# Swaps in a minibinder against a Lachnospiraceae peptidase C39-like domain-containing protein

Target sequence: MPYLPTTACRSIENDLLIKDDKKSYTGGNQGWFLSLGYKDIAEYGCGIIAICNFLMCFWKSVYKSKNTVGKDTFTAFVLMVYRKYLNILDTHIIKGLTGFALAKAVNAYFKDNRLPMKARWGFGYNILLKVNKSLQEGMPVILGVGPDLLSFLKKEKGIEVTDIQTGNKAKIYAHYVLIYDCKKENGESFFYISSWGRGYKLSYSDFIRYQKKTFLGFLLSNILEIHNI

Starting binder: DDNEELYRIMRRFMRRHGFRRDDDNVYYFDLDDDDDEDFRNFLRMVKYLLRRYARKHGVDIRFLSFLLYKYFLDPDDFEEFLRL

All structures and effects described here come from computation, not from experiment.

## Arginine 20 to glutamate

Problem: What happens when a binder loop has arginine 20 changed to glutamate?

Solution: Predicted binding stays about the same. Arg20 has no lasting target contact, whereas Glu20 forms a salt bridge with the target's Arg120. Competing water may offset the gain from this charge pair. The starting design stays.

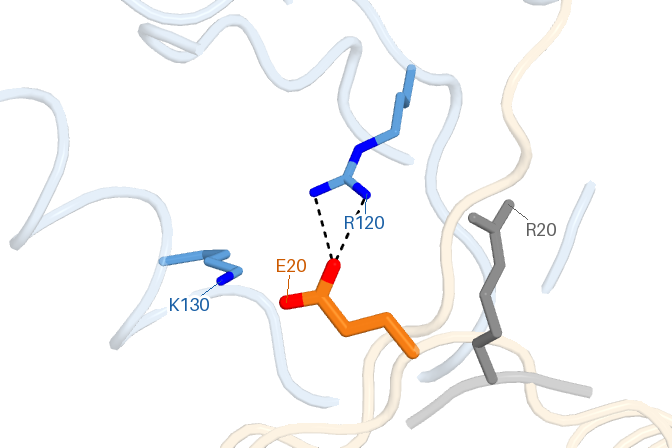
Arginine 20 to glutamate near target Arg120 and Lys130, with the old side chain gray, the new one orange and target residues blue. In every panel, a dashed line is a polar contact in that particular model; the description keeps to bonds found in a majority of the models.

## Aspartate 32 to tyrosine

Problem: How does the binder respond to aspartate 32 to tyrosine, in another loop?

Solution: The modelled interaction is essentially unchanged. Tyr32 still touches the target's Lys118 but cannot keep the aspartate's salt bridge. New contacts from the binder's strand to target Trp121 and Phe123 may compensate. The swap is dropped.

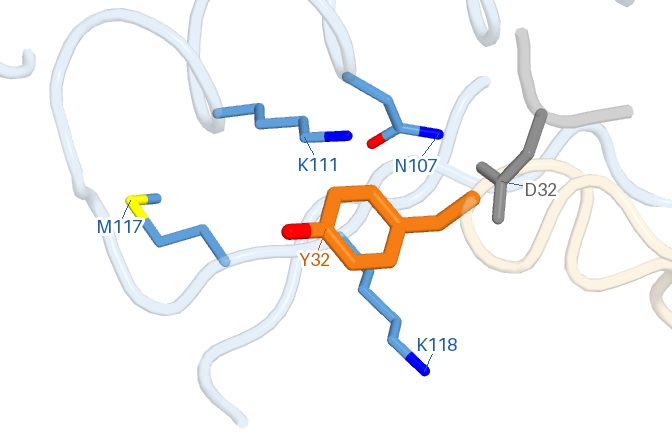
Aspartate 32 to tyrosine, with target Asn107, Lys111 and Lys118.

## Tyrosine 27 to valine, lysine 70 to glutamate

Problem: What comes of tyrosine 27 to valine in the binder's strand, with lysine 70 to glutamate in its third helix?

Solution: The pair is expected to hurt. Val27 gains a backbone hydrogen bond with target Phe123, and position 70 trades contact with target Ile94 for a salt bridge to Lys95. The binder's first helix also loses some contact with target Tyr125 and Phe218. Lost packing may outweigh the new bonds, and neither swap is kept.

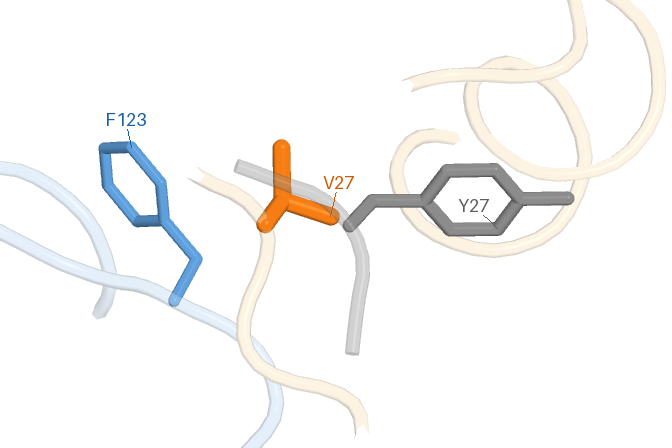
Tyrosine 27 to valine, with target Phe123.

## Phenylalanine 42 to asparagine

Problem: What is the effect of phenylalanine 42 to asparagine, in the binder's second helix?

Solution: This swap is predicted to diminish binding sharply. Phe42 rests against the target's Phe100 and Leu219, a greasy patch that a small polar amide would cover poorly. The mutant cannot be placed reliably on the target, so its contacts are unknown. Phe42 stays.

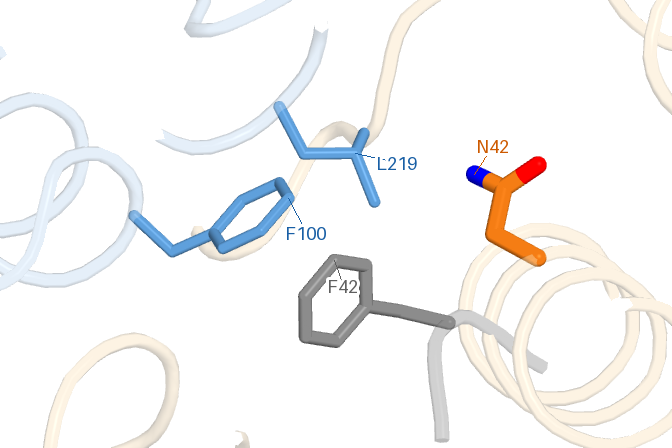
Phenylalanine 42 to asparagine, with target Phe100 and Leu219.

## Valine 26 to methionine, phenylalanine 29 to valine

Problem: How does the binder fare with valine 26 to methionine and phenylalanine 29 to valine, both in its strand?

Solution: The modelled interaction gets stronger. Val26 has no consistent contact, but the longer Met26 lies along target Gly122, Phe123, Gly124, Asn126 and Ile127. Position 29 shifts from target Phe100 to Phe123, and binder Tyr27 gains a backbone hydrogen bond with Phe123. Together the swaps seem to seat the strand more snugly, and this mutant becomes the best design so far.

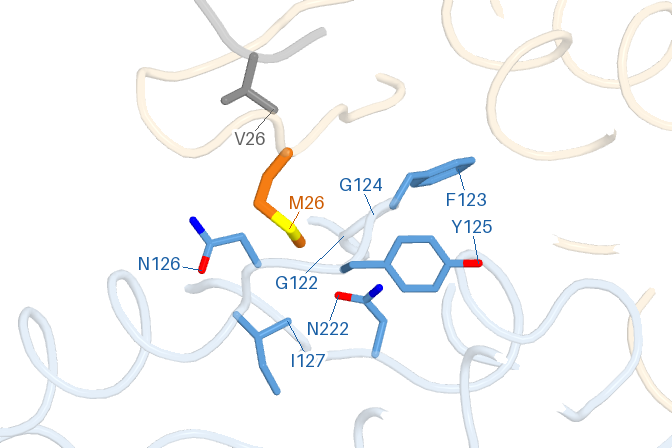
Valine 26 to methionine, with the target stretch from Gly122 to Ile127.

## Tyrosine 7 to phenylalanine, tyrosine 27 to phenylalanine

Problem: What follows from tyrosine 7 to phenylalanine in the binder's first helix, plus tyrosine 27 to phenylalanine?

Solution: Removing both hydroxyls is predicted to boost binding. Phe7 keeps the contacts with target Gly124, Tyr125 and Phe218, while Phe27 keeps the backbone bond to Phe123. Binder Asp23 and Asn25 gain hydrogen bonds to target Asn126 and Tyr125, respectively, which may explain the gain. Both swaps are carried forward.

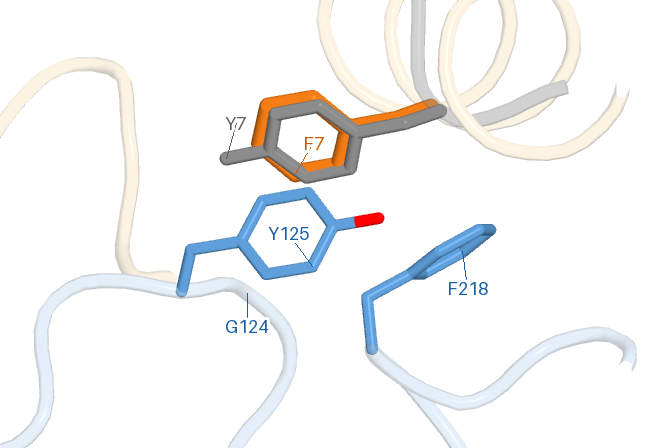
Tyrosine 7 to phenylalanine, with target Gly124, Tyr125 and Phe218.

## Phenylalanine 7 to isoleucine, tyrosine 53 to lysine

Problem: What about phenylalanine 7 to isoleucine, with tyrosine 53 to lysine in the binder's second helix?

Solution: The modelled interaction gets much weaker, with no trustworthy binding arrangement. The mutant loses Phe7's ring beside target Tyr125 and Phe218, and puts a charge where Tyr53 meets the hydrophobic target residues Leu150 and Phe215. Either could be responsible, and both swaps are dropped.

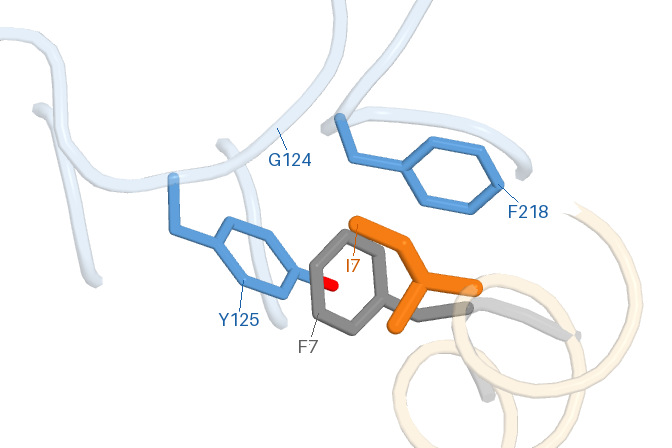
Phenylalanine 7 to isoleucine, with target Gly124, Tyr125 and Phe218.

## Phenylalanine 7 to methionine, valine 29 to alanine

Problem: How do phenylalanine 7 to methionine and valine 29 to alanine affect the binder?

Solution: They are expected to hurt considerably. Met7 reaches the same target residues as Phe7, though a flexible chain may fit them less well than a ring. Ala29 touches target Phe100 instead of Phe123, and binder Asp23 and Asn25 lose hydrogen bonds to target Asn126. The blame cannot be divided, and neither swap stays.

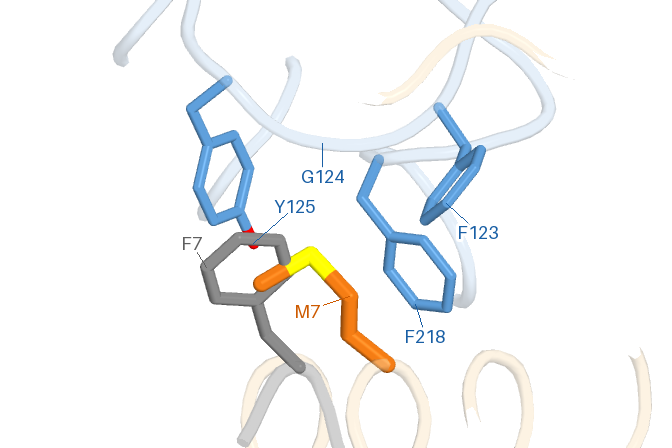
Phenylalanine 7 to methionine, with target Phe123, Gly124, Tyr125 and Phe218.

## Phenylalanine 7 to methionine, leucine 50 to tyrosine

Problem: What if phenylalanine 7 to methionine accompanies leucine 50 to tyrosine, in the binder's second helix?

Solution: Predicted binding falls steeply. Tyr50 touches target Phe215 as leucine does, but Met7 misses target Tyr125, and hydrogen bonds from binder Asp23 and Asn25 disappear. Suspicion falls on Met7, although it never appears alone. The best design so far stands.

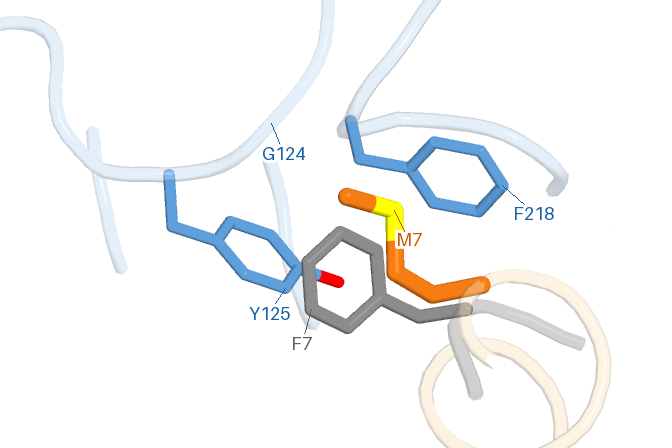
Phenylalanine 7 to methionine, with target Gly124, Tyr125 and Phe218.

## Methionine 10 to alanine, leucine 31 to alanine

Problem: What results from methionine 10 to alanine in the binder's first helix and leucine 31 to alanine in a loop?

Solution: This pair is expected to help. Ala10 retains target Phe218 but gives up Phe123. Ala31 keeps target Phe100 and Lys104 and adds Ala103, while binder Tyr28 gains a hydrogen bond to target Glu225. Smaller side chains may let the surfaces settle closer. Both swaps join the best design so far.

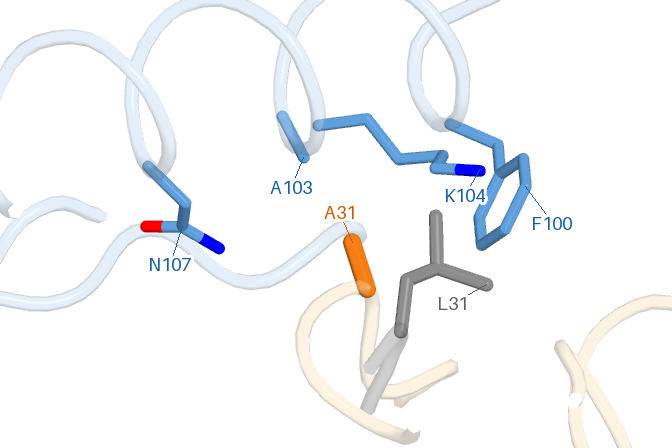
Leucine 31 to alanine, with target Phe100, Ala103, Lys104 and Asn107.

## Tyrosine 69 to histidine

Problem: What does tyrosine 69 to histidine do in the binder's third helix?

Solution: It makes little difference to predicted binding. Both residues hydrogen-bond to target Lys95 through the backbone, so the side chain probably matters little. Tyr69 remains.

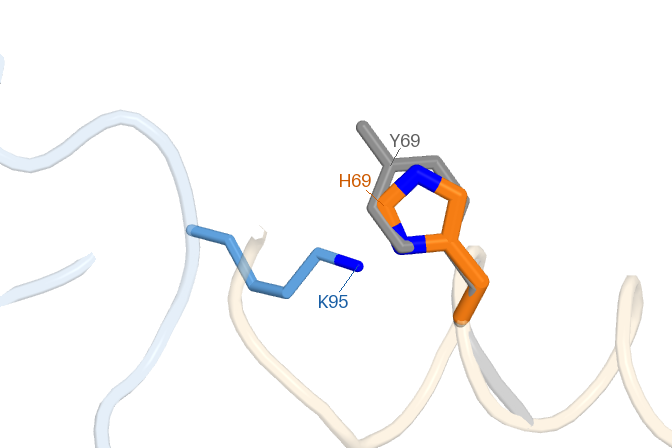
Tyrosine 69 to histidine, with target Lys95.

## Aspartate 77 to glutamate

Problem: How does aspartate 77 to glutamate, in the binder's fourth helix, play out?

Solution: The swap is predicted to boost binding. Asp77 only grazes target Thr98, whereas Glu77 rests against it and forms a hydrogen bond. With the charge unchanged, the extra carbon's reach is the likely cause. Glu77 is kept.

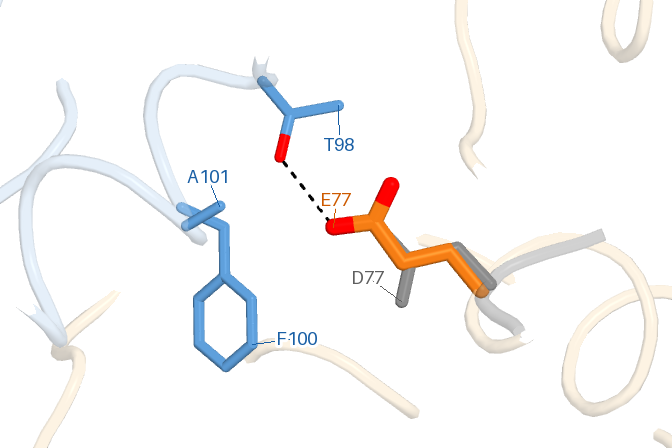
Aspartate 77 to glutamate, with target Thr98, Phe100 and Ala101.

## Asparagine 25 to aspartate, phenylalanine 72 to tyrosine

Problem: What is the effect of asparagine 25 to aspartate in a binder loop, with phenylalanine 72 to tyrosine in the third helix?

Solution: The modelled interaction holds roughly steady. Asp25 preserves the backbone bond with target Tyr125. Tyr72 keeps target Thr98, Trp121 and Leu220 and adds Pro147. These conservative swaps seem to preserve the fit, but neither is adopted.

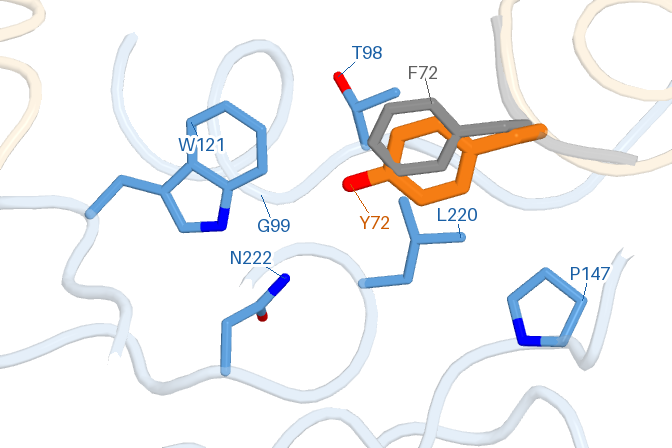
Phenylalanine 72 to tyrosine, with target Thr98, Trp121, Pro147 and Leu220.

## Phenylalanine 7 to tyrosine

Problem: What happens with phenylalanine 7 to tyrosine, which restores the binder's original residue?

Solution: The modelled interaction gets weaker. Tyr7 adds target Phe123 and Gly124 to its contacts with Tyr125 and Phe218, but binder Asp23 and Asn25 lose their hydrogen bonds. Those bonds first appear with Phe7, so the hydroxyl may disturb their loop. Phe7 stays.

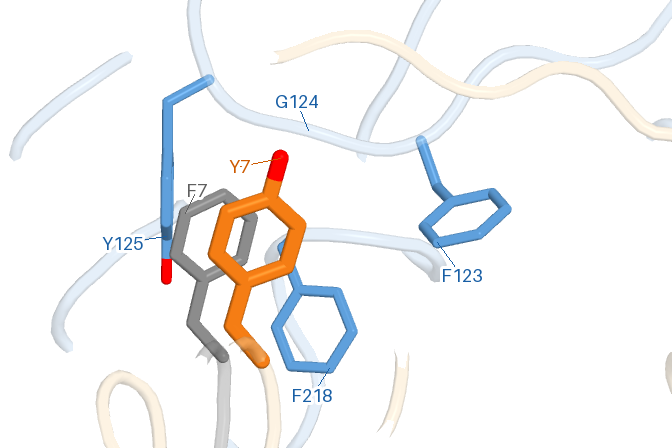
Phenylalanine 7 to tyrosine, with target Phe123, Gly124, Tyr125 and Phe218.

## Arginine 20 to glutamate, aspartate 36 to tyrosine

Problem: How do the binder loop swaps arginine 20 to glutamate and aspartate 36 to tyrosine work together?

Solution: They are predicted to diminish binding. Glu20 pairs with target Arg120, but binder Asp22 loses that same partner. Tyr36 gives up the aspartate's contact with target Phe100 and salt bridge to Lys104. Since Glu20 alone changes little in the starting design, Tyr36 is the likelier cause. Both are dropped.

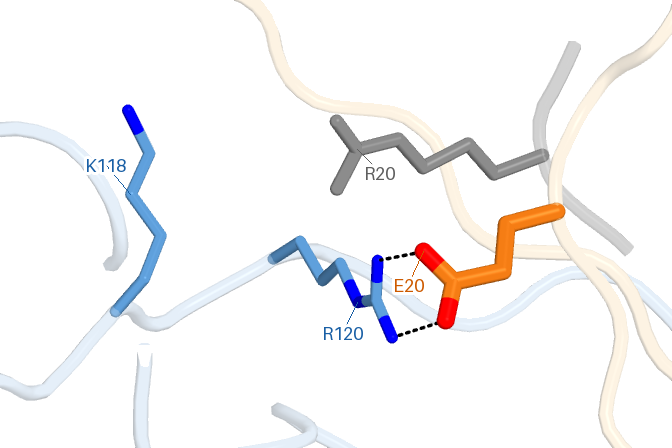
Arginine 20 to glutamate, with target Lys118 and Arg120.

## What this target wants

The best design overall carries Phe7, Ala10, Met26, Phe27, Val29, Ala31 and Glu77. Its interface is modelled with confidence, and it is predicted to bind far more strongly than the start.

Final binder: DDNEELFRIARRFMRRHGFRRDDDNMFYVDADDDDDEDFRNFLRMVKYLLRRYARKHGVDIRFLSFLLYKYFLDPDEFEEFLRL

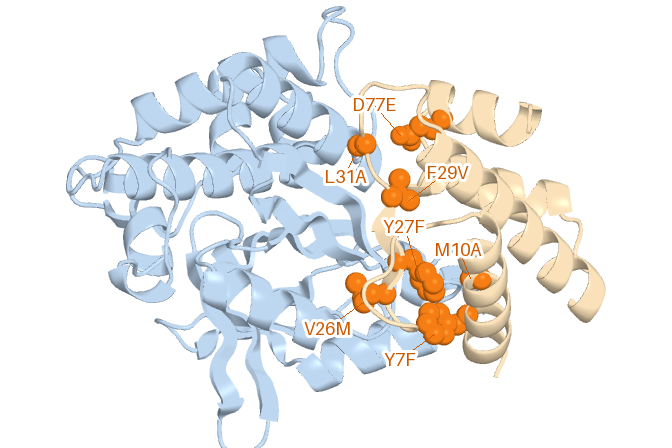
The final complex, with the target pale blue, the binder pale orange and side chains that differ from the start as orange spheres.

The predictions favor a binder strand paired with the backbone of target Trp121 and Phe123, with Met26 and Val29 supplying hydrophobic contact. They favor phenylalanine at binder position 7 against target Tyr125 and Phe218, and at 42 beside target Leu219. Binder Leu50 and Tyr53 cover target Phe215, and alanines at 10 and 31 do well as a pair. Among polar contacts, glutamate at 77 suits target Thr98, and Asp36 opposite target Lys104 appears worth keeping, as do the hydrogen bonds from binder Asp23 and Asn25.

The predictions argue against asparagine at 42 and tyrosine at 7 and, less certainly, against isoleucine or methionine at 7 and lysine at 53. New salt bridges from position 20 or 70 bring no predicted gain in these mutants.